# Reading a minibinder's interface with a heme-binding protein

The starting design is an 89-residue minibinder that lays its second and third helices against a heme-binding protein from Actinomycetota.

Target sequence: MPKSRDRPVDMTEEAKYTVMGRRDGIEFRAYDPHVLVSVTVPGSFELAPNYGFSPLVRYISGENLAAEKIAMTAPVFHVAESDSKHTISFVLPRDTSAAPAPARADLTTHQVPAITVAAVRFAGGWREDRVKSYETELHRALSSMAVKETGAVMFARYDPPWKPGFLRRNEVLVPVDPATIPPM

Starting design: MTQEEKDEAQRKKVRAEVREYIEKLKKLRKKAKKFGMLAESISDGIDQFKKFLKEAKTASIELTEYFTAYIRDMYAVFDLVYKNAKAAE

A model of the two together, with the target as the first chain:
Amino acid sequence: MPKSRDRPVDMTEEAKYTVMGRRDGIEFRAYDPHVLVSVTVPGSFELAPNYGFSPLVRYISGENLAAEKIAMTAPVFHVAESDSKHTISFVLPRDTSAAPAPARADLTTHQVPAITVAAVRFAGGWREDRVKSYETELHRALSSMAVKETGAVMFARYDPPWKPGFLRRNEVLVPVDPATIPPM
Amino acid sequence: MTQEEKDEAQRKKVRAEVREYIEKLKKLRKKAKKFGMLAESISDGIDQFKKFLKEAKTASIELTEYFTAYIRDMYAVFDLVYKNAKAAE
């Protein structure tokens, strides 16, 4: 059983990627193609994952047109579309090539092709000002390396809400052009 | 009753339920005092529920229903974790 990016404690499947290299606290990753199920919710940055949680859990628990139960994975992805509009996504297990159609109109599924990202890990709570500081540092570091960003910033939560906040693993991610990543 | 009056009545009902679960979590936290990691997680949950009380004043009815399902599930999870921790001591 592979041990690298897996969390040995809960055996939850994680989104699959290969590490391309590390520099200045940034990890460059090549993510395999994957399928997302997503819901867009209003509200604050800090509570948006909570608002999106129930509809997504219901989907993987069988609230879909195939009545299929799908295993939960990590991380939960979060895109802040605006200050008050957020897209929350679960990654479906890698053997899910044909996601069943959601029963709810506000959920969507979509295929994401292979993508290269830059990631910064941090532990602790999901306070907006703290997360924004990691985002700012990521942008600054990529600019100083002349790495081109190619998409929106994403946030990732790896741990369940019953784990204490100071132990939770979080990431800020941004898609990048792999051709611009310096040799490492 | 106007739709806005019905919505506001529902928001008040939801907020009352959230306050009830905050009190349930506080009681559970007292019982879990010697399980410090669990007590910390419950404190984080209480803080999140309090933040929702502020947002619920103007939340859509659909959003409030999703959050009330979430708070019930989270209490059940914390209670189960407590019972398992107590059984193991």

In the middle of the interface, binder Phe52, Phe67 and Tyr70 rest on the target helix carrying Asn50 and Tyr51. Two target loops flank this patch, one running from Pro42 to Ser44 and the other presenting Trp162. All structures here, and all effects on binding, come from computation rather than experiment. Each candidate is built from, and compared with, the best design so far, which we call the working design.

## The Trp162 loop and the target's arginines

Does the binder mutation Asp44→Met tend to improve or spoil binding?

Prediction: It tends to improve it, and Met44 enters the working design. On helix 2, the aspartate forms a salt bridge with target Arg168 and a hydrogen bond to the backbone of target Gly165. Methionine trades these for packing against target Trp162 and Pro164, suggesting that this loop rewards nonpolar contact.

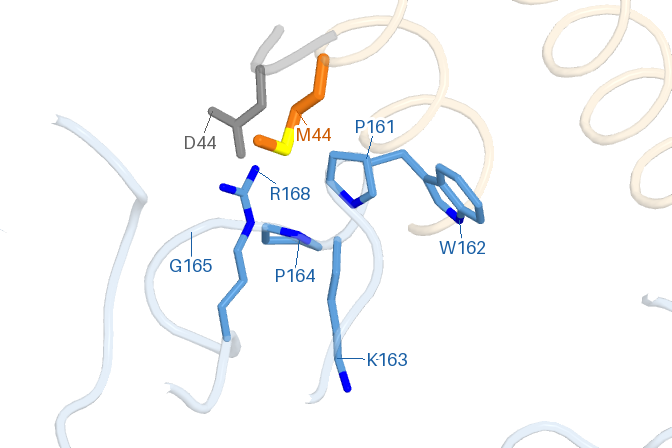
Asp44→Met near target Trp162, Pro164 and Arg168, with the old side chain gray, the new one orange and target residues blue. The close-ups each come from a single predicted structure, whose polar contacts are dashed; the text counts only contacts that most of the models share.

After Met37→Ile, does the binder hold the target more or less avidly?

Prediction: Apparently neither, so Met37 stays. The methionine only grazes target Leu167 and isoleucine finds no lasting contact, so there is probably little to lose.

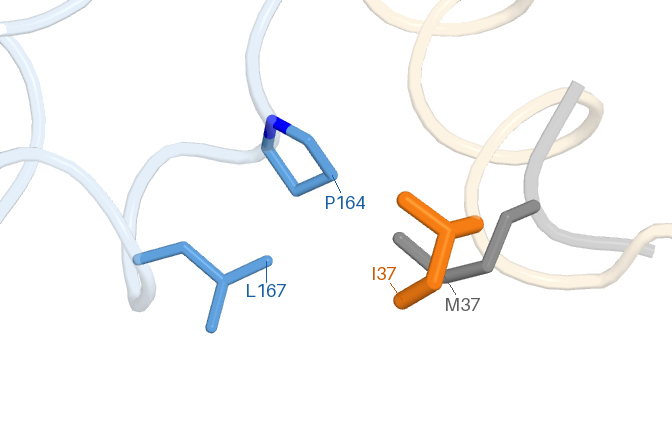
Met37→Ile with target Pro164 and Leu167.

Does Ala69→Glu help or hurt?

Prediction: It helps, and we keep it. Alanine, on helix 3, offers only a backbone hydrogen bond to target Ser54. Glutamate lies against target Ser54 and Arg58 and forms salt bridges with target Arg58 and Arg104. Its negative charge plausibly complements this positive patch.

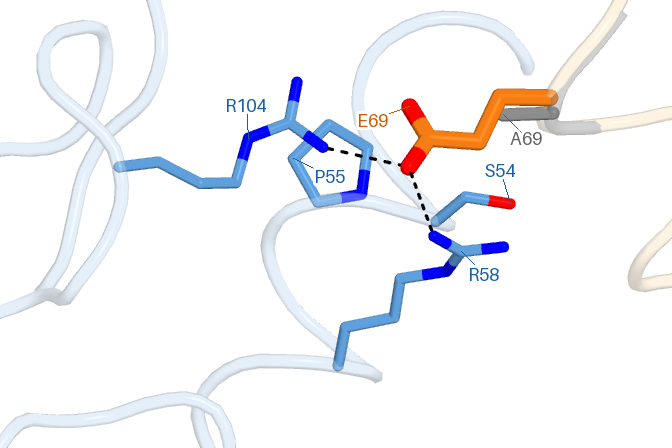
Ala69→Glu with target Ser54, Arg58 and Arg104.

Would a Val81→Leu candidate bind better or worse than the working design?

Prediction: About the same, and it is set aside. Neither side chain makes steady contact with the target from this spot late in helix 3.

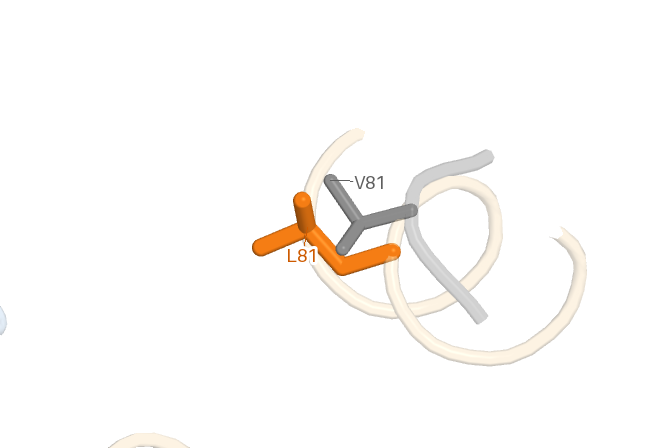
Val81→Leu, with no target residue close enough to draw.

## Around target Ser44 and Tyr51

With Ser41→Val, Glu55→Asn and Leu63→Val together, in which direction does binding move?

Prediction: Sharply downward, so none is kept. Binder Val41 sits more fully on target Trp162 than serine does, but Val63 loses leucine's contact with target Gly43. Binder Asn55 gives up glutamate's hydrogen bonds to target Ser44 and Tyr51 and only skims target Leu47. Those bonds may matter, though this candidate cannot apportion the loss.

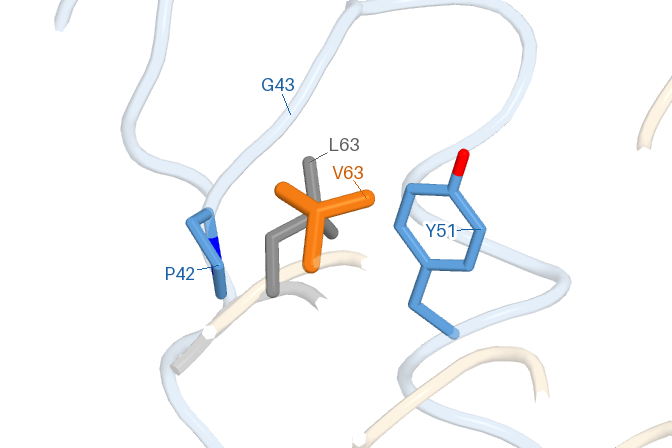
Leu63→Val with target Pro42, Gly43 and Tyr51.

With Glu55→Met alone, is binding tightened or loosened?

Prediction: Greatly loosened, by the look of it, and Glu55 stays. Methionine still reaches from helix 2 to target Leu47, but the hydrogen bonds to target Ser44 and Tyr51 are gone. Similar length seems a poor substitute for a carboxylate that accepts bonds from both hydroxyls.

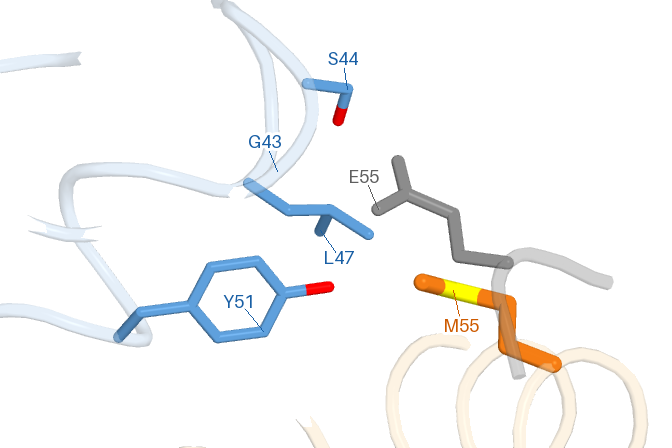
Glu55→Met with target Ser44, Leu47 and Tyr51.

Do Met44→Val, Glu55→Tyr and Glu62→Leu together tend to improve or spoil binding?

Prediction: They tend to spoil it badly, and all are dropped. Valine keeps methionine's contacts with target Trp162 and Pro164 but loses target Lys163. Neither of the other new residues settles on the target, which removes binder Glu55's hydrogen bonds and Glu62's contact with target Pro42. Each loss could contribute.

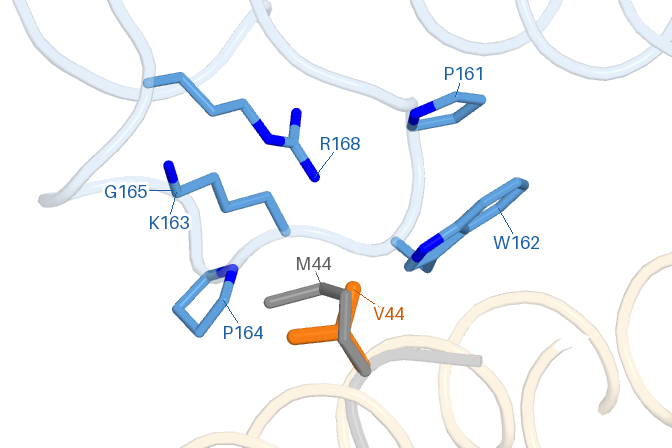
Met44→Val with target Trp162, Lys163 and Pro164.

After Phe67→Ile, is binding more or less avid?

Prediction: More avid, it seems, and Ile67 is carried forward. Both side chains rest on target Tyr51, so that contact does not explain the gain. Elsewhere, binder Glu55 adds a hydrogen bond to the backbone of target Ser44, and binder Asp73 meets target Ser54. Perhaps the smaller residue lets the helices seat better.

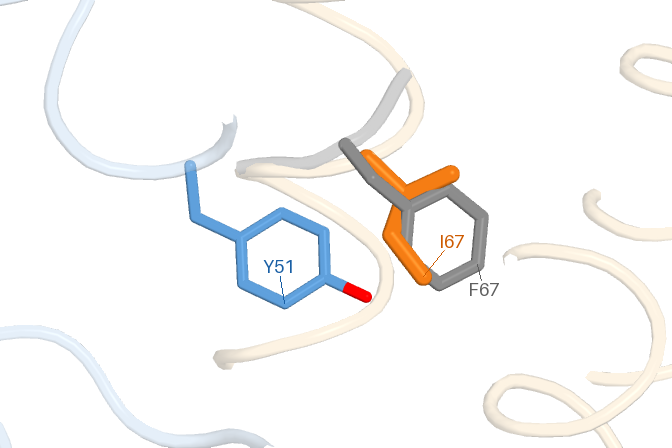
Phe67→Ile with target Tyr51.

Does Leu63→Trp help or hurt?

Prediction: It hurts severely, so Leu63 remains. Leucine, on helix 3, nestles among target Pro42, Gly43 and Tyr51, whereas the tryptophan candidate cannot be placed on the target with confidence. Its double ring may be too large for the space.

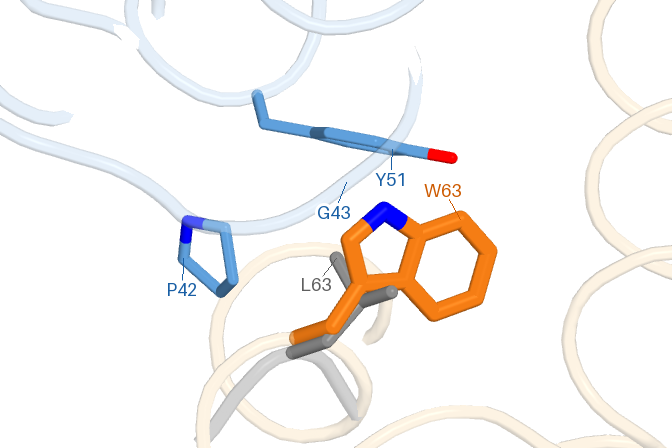
Leu63→Trp laid onto the earlier design's pose, with target Pro42, Gly43 and Tyr51.

## The two ends of the interface

Would Val81→Leu, now alongside Ile67, bind better or worse than the working design?

Prediction: Neither, and valine is retained. As before, neither residue engages the target in a lasting way.

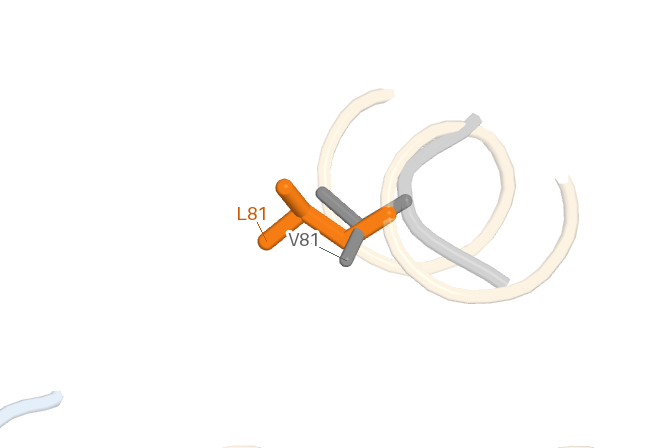
Val81→Leu, with no target residue within drawing range.

For Glu55→Ile, at the opposite end, which way does binding shift?

Prediction: Downward, so the working design stands. Glutamate hydrogen-bonds to target Tyr51 and to both the side chain and backbone of target Ser44. Isoleucine, shorter and nonpolar, merely brushes target Leu47 and Tyr51, and the missing bonds are a likely cause.

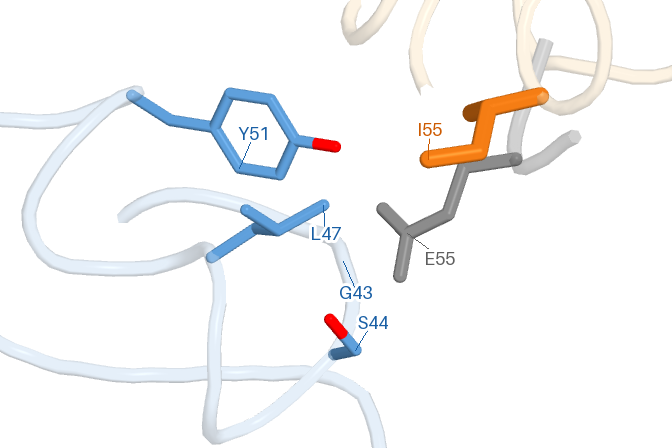
Glu55→Ile with target Ser44, Leu47 and Tyr51.

Does Glu55→Leu tighten or loosen binding?

Prediction: It appears to loosen it greatly, and is discarded. No reliable bound arrangement emerges, so we have no new contacts to inspect. Leucine's side chain cannot supply glutamate's hydrogen bonds, though that does not explain why it fares worse than isoleucine.

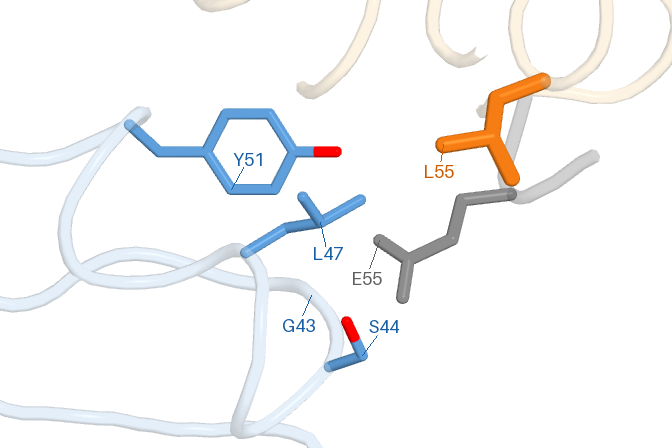
Glu55→Leu with target Ser44, Leu47 and Tyr51.

## Across target Tyr51 and Trp162

Taken together, do Phe52→Met, Phe78→Leu and Val81→Leu tend to improve or spoil binding?

Prediction: They tend to improve it, and all three join the working design. Binder Met52 preserves phenylalanine's contacts with target Leu47, Asn50 and Tyr51, and binder Leu78 stays on target Trp162. Binder Leu81 and Val77 now reach that tryptophan too. Fuller nonpolar cover of its ring may help, but no single mutation can take the credit.

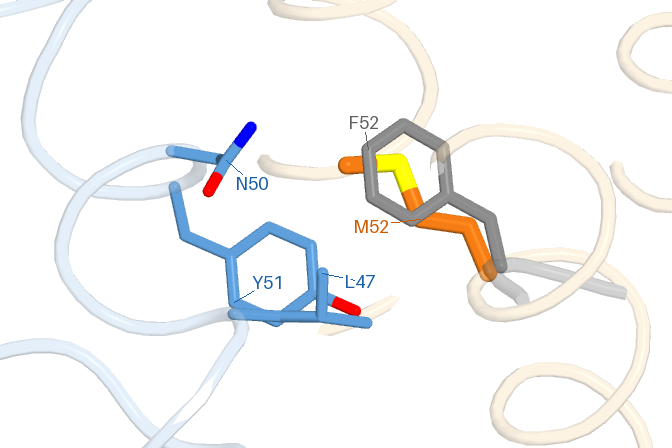
Phe52→Met with target Leu47, Asn50 and Tyr51.

After Val77→Trp, does the binder hold on more or less avidly?

Prediction: Binding looks unchanged, and Val77 stays. Tryptophan keeps valine's contact with target Trp162 and adds target Phe53 and Val57. Meanwhile binder Tyr66 leaves target Pro55 and binder Tyr70 leaves target Phe53, so gains and losses may cancel.

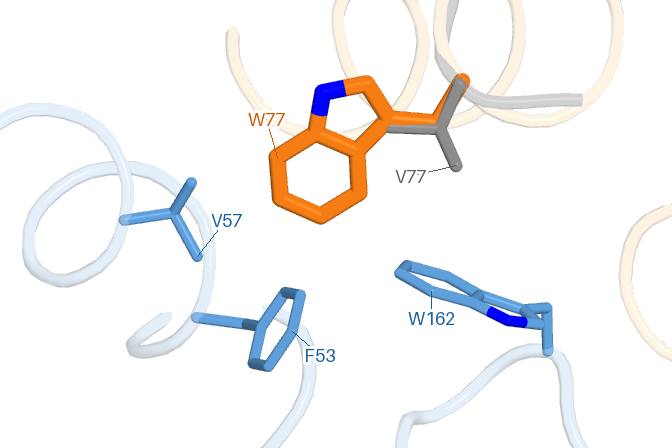
Val77→Trp with target Phe53, Val57 and Trp162.

Does Ser41→Ala help or hurt?

Prediction: Neither, so we retain serine. Alanine still touches target Trp162 but lacks serine's hydrogen bond to its backbone, suggesting that this bond adds little overall.

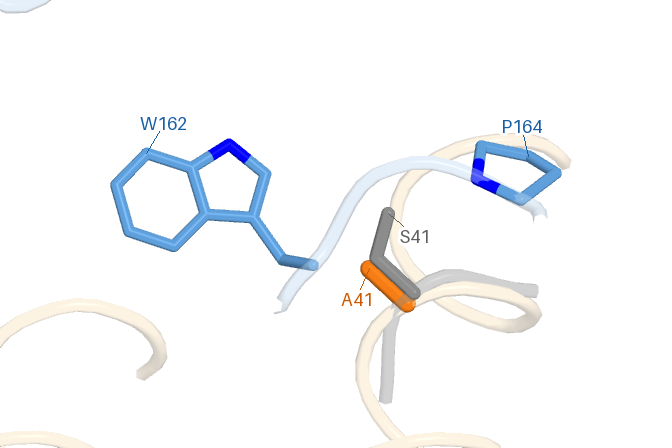
Ser41→Ala with target Trp162 and Pro164.

Would a candidate with Glu55→Leu, Glu62→Asp and Leu81→Val bind better or worse?

Prediction: Worse than the working design, which stays as it is. Leucine forfeits the hydrogen bonds to target Ser44 and Tyr51, the shorter aspartate scarcely reaches target Pro42, and valine lets go of target Trp162. Earlier candidates make binder position 55 a suspect, but the effects are not separated here.

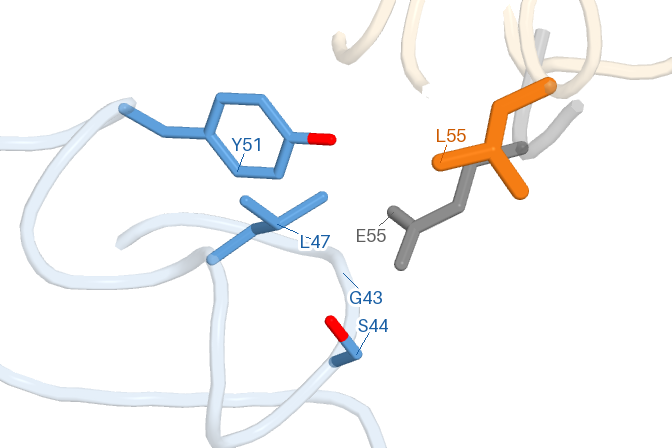
Glu55→Leu beside target Gly43, Ser44, Leu47 and Tyr51.

For Leu63→Phe, Ile67→Gln and Val77→Ile combined, what is the direction of any change?

Prediction: Downward, and none is adopted. Phenylalanine keeps leucine's partners, glutamine adds a hydrogen bond to target Tyr51, and isoleucine reaches target Phe53 as well as Trp162. Yet binder Met52 loses target Leu47 and Asn50, and binder Glu55 also parts from that leucine. The new side chains may disturb their neighbours' fit.

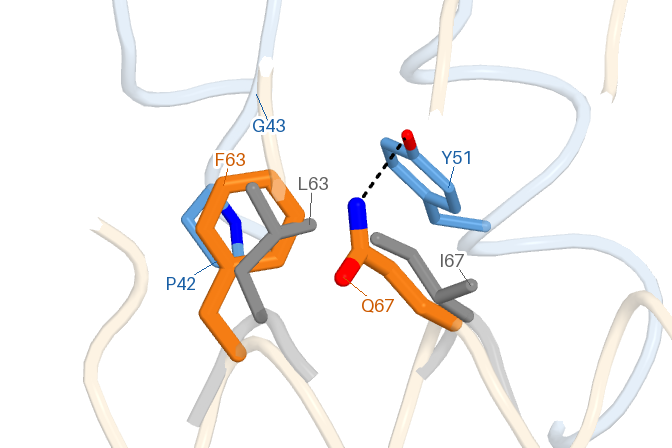
Leu63→Phe and Ile67→Gln with target Pro42, Gly43 and Tyr51.

## The whole interface

The best design overall carries Asp44→Met, Phe52→Met, Phe67→Ile, Ala69→Glu, Phe78→Leu and Val81→Leu. It is predicted to bind far better than the start, and its interface is modelled with confidence.

Final design: MTQEEKDEAQRKKVRAEVREYIEKLKKLRKKAKKFGMLAESISMGIDQFKKMLKEAKTASIELTEYITEYIRDMYAVLDLLYKNAKAAE

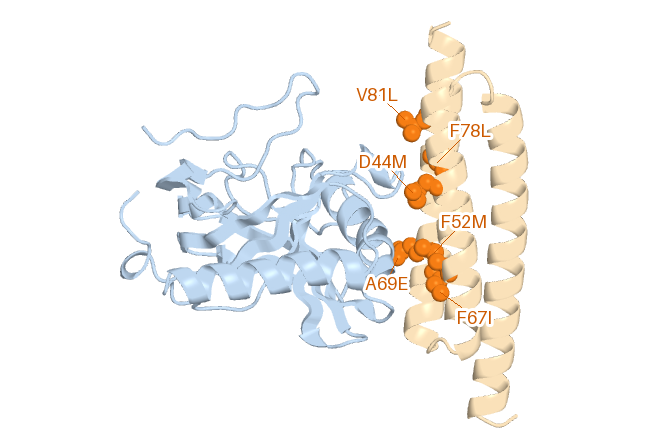
The final complex, with the target pale blue, the binder pale orange and side chains that differ from the start as orange spheres.

So what does this target want from a binder? Among polar contacts, the predictions favor glutamate at binder position 55, hydrogen-bonded to target Ser44 and Tyr51, and another at 69, facing target Arg58 and Arg104.

Around target Tyr51, they favor medium-sized nonpolar side chains: leucine at binder position 63 and isoleucine at 67. Binder Tyr66 and Tyr70 also make broad contacts nearby, though no candidate tests them. At the target's Trp162 loop, they favor methionine over aspartate at binder position 44. Leucines at 78 and 81, covering the tryptophan, are favored as a set with methionine at 52.

The predictions argue against tryptophan at binder position 63 and against replacing Glu55, since every candidate without it fares worse. Extra bulk at 77 brings new contacts but no expected gain in binding.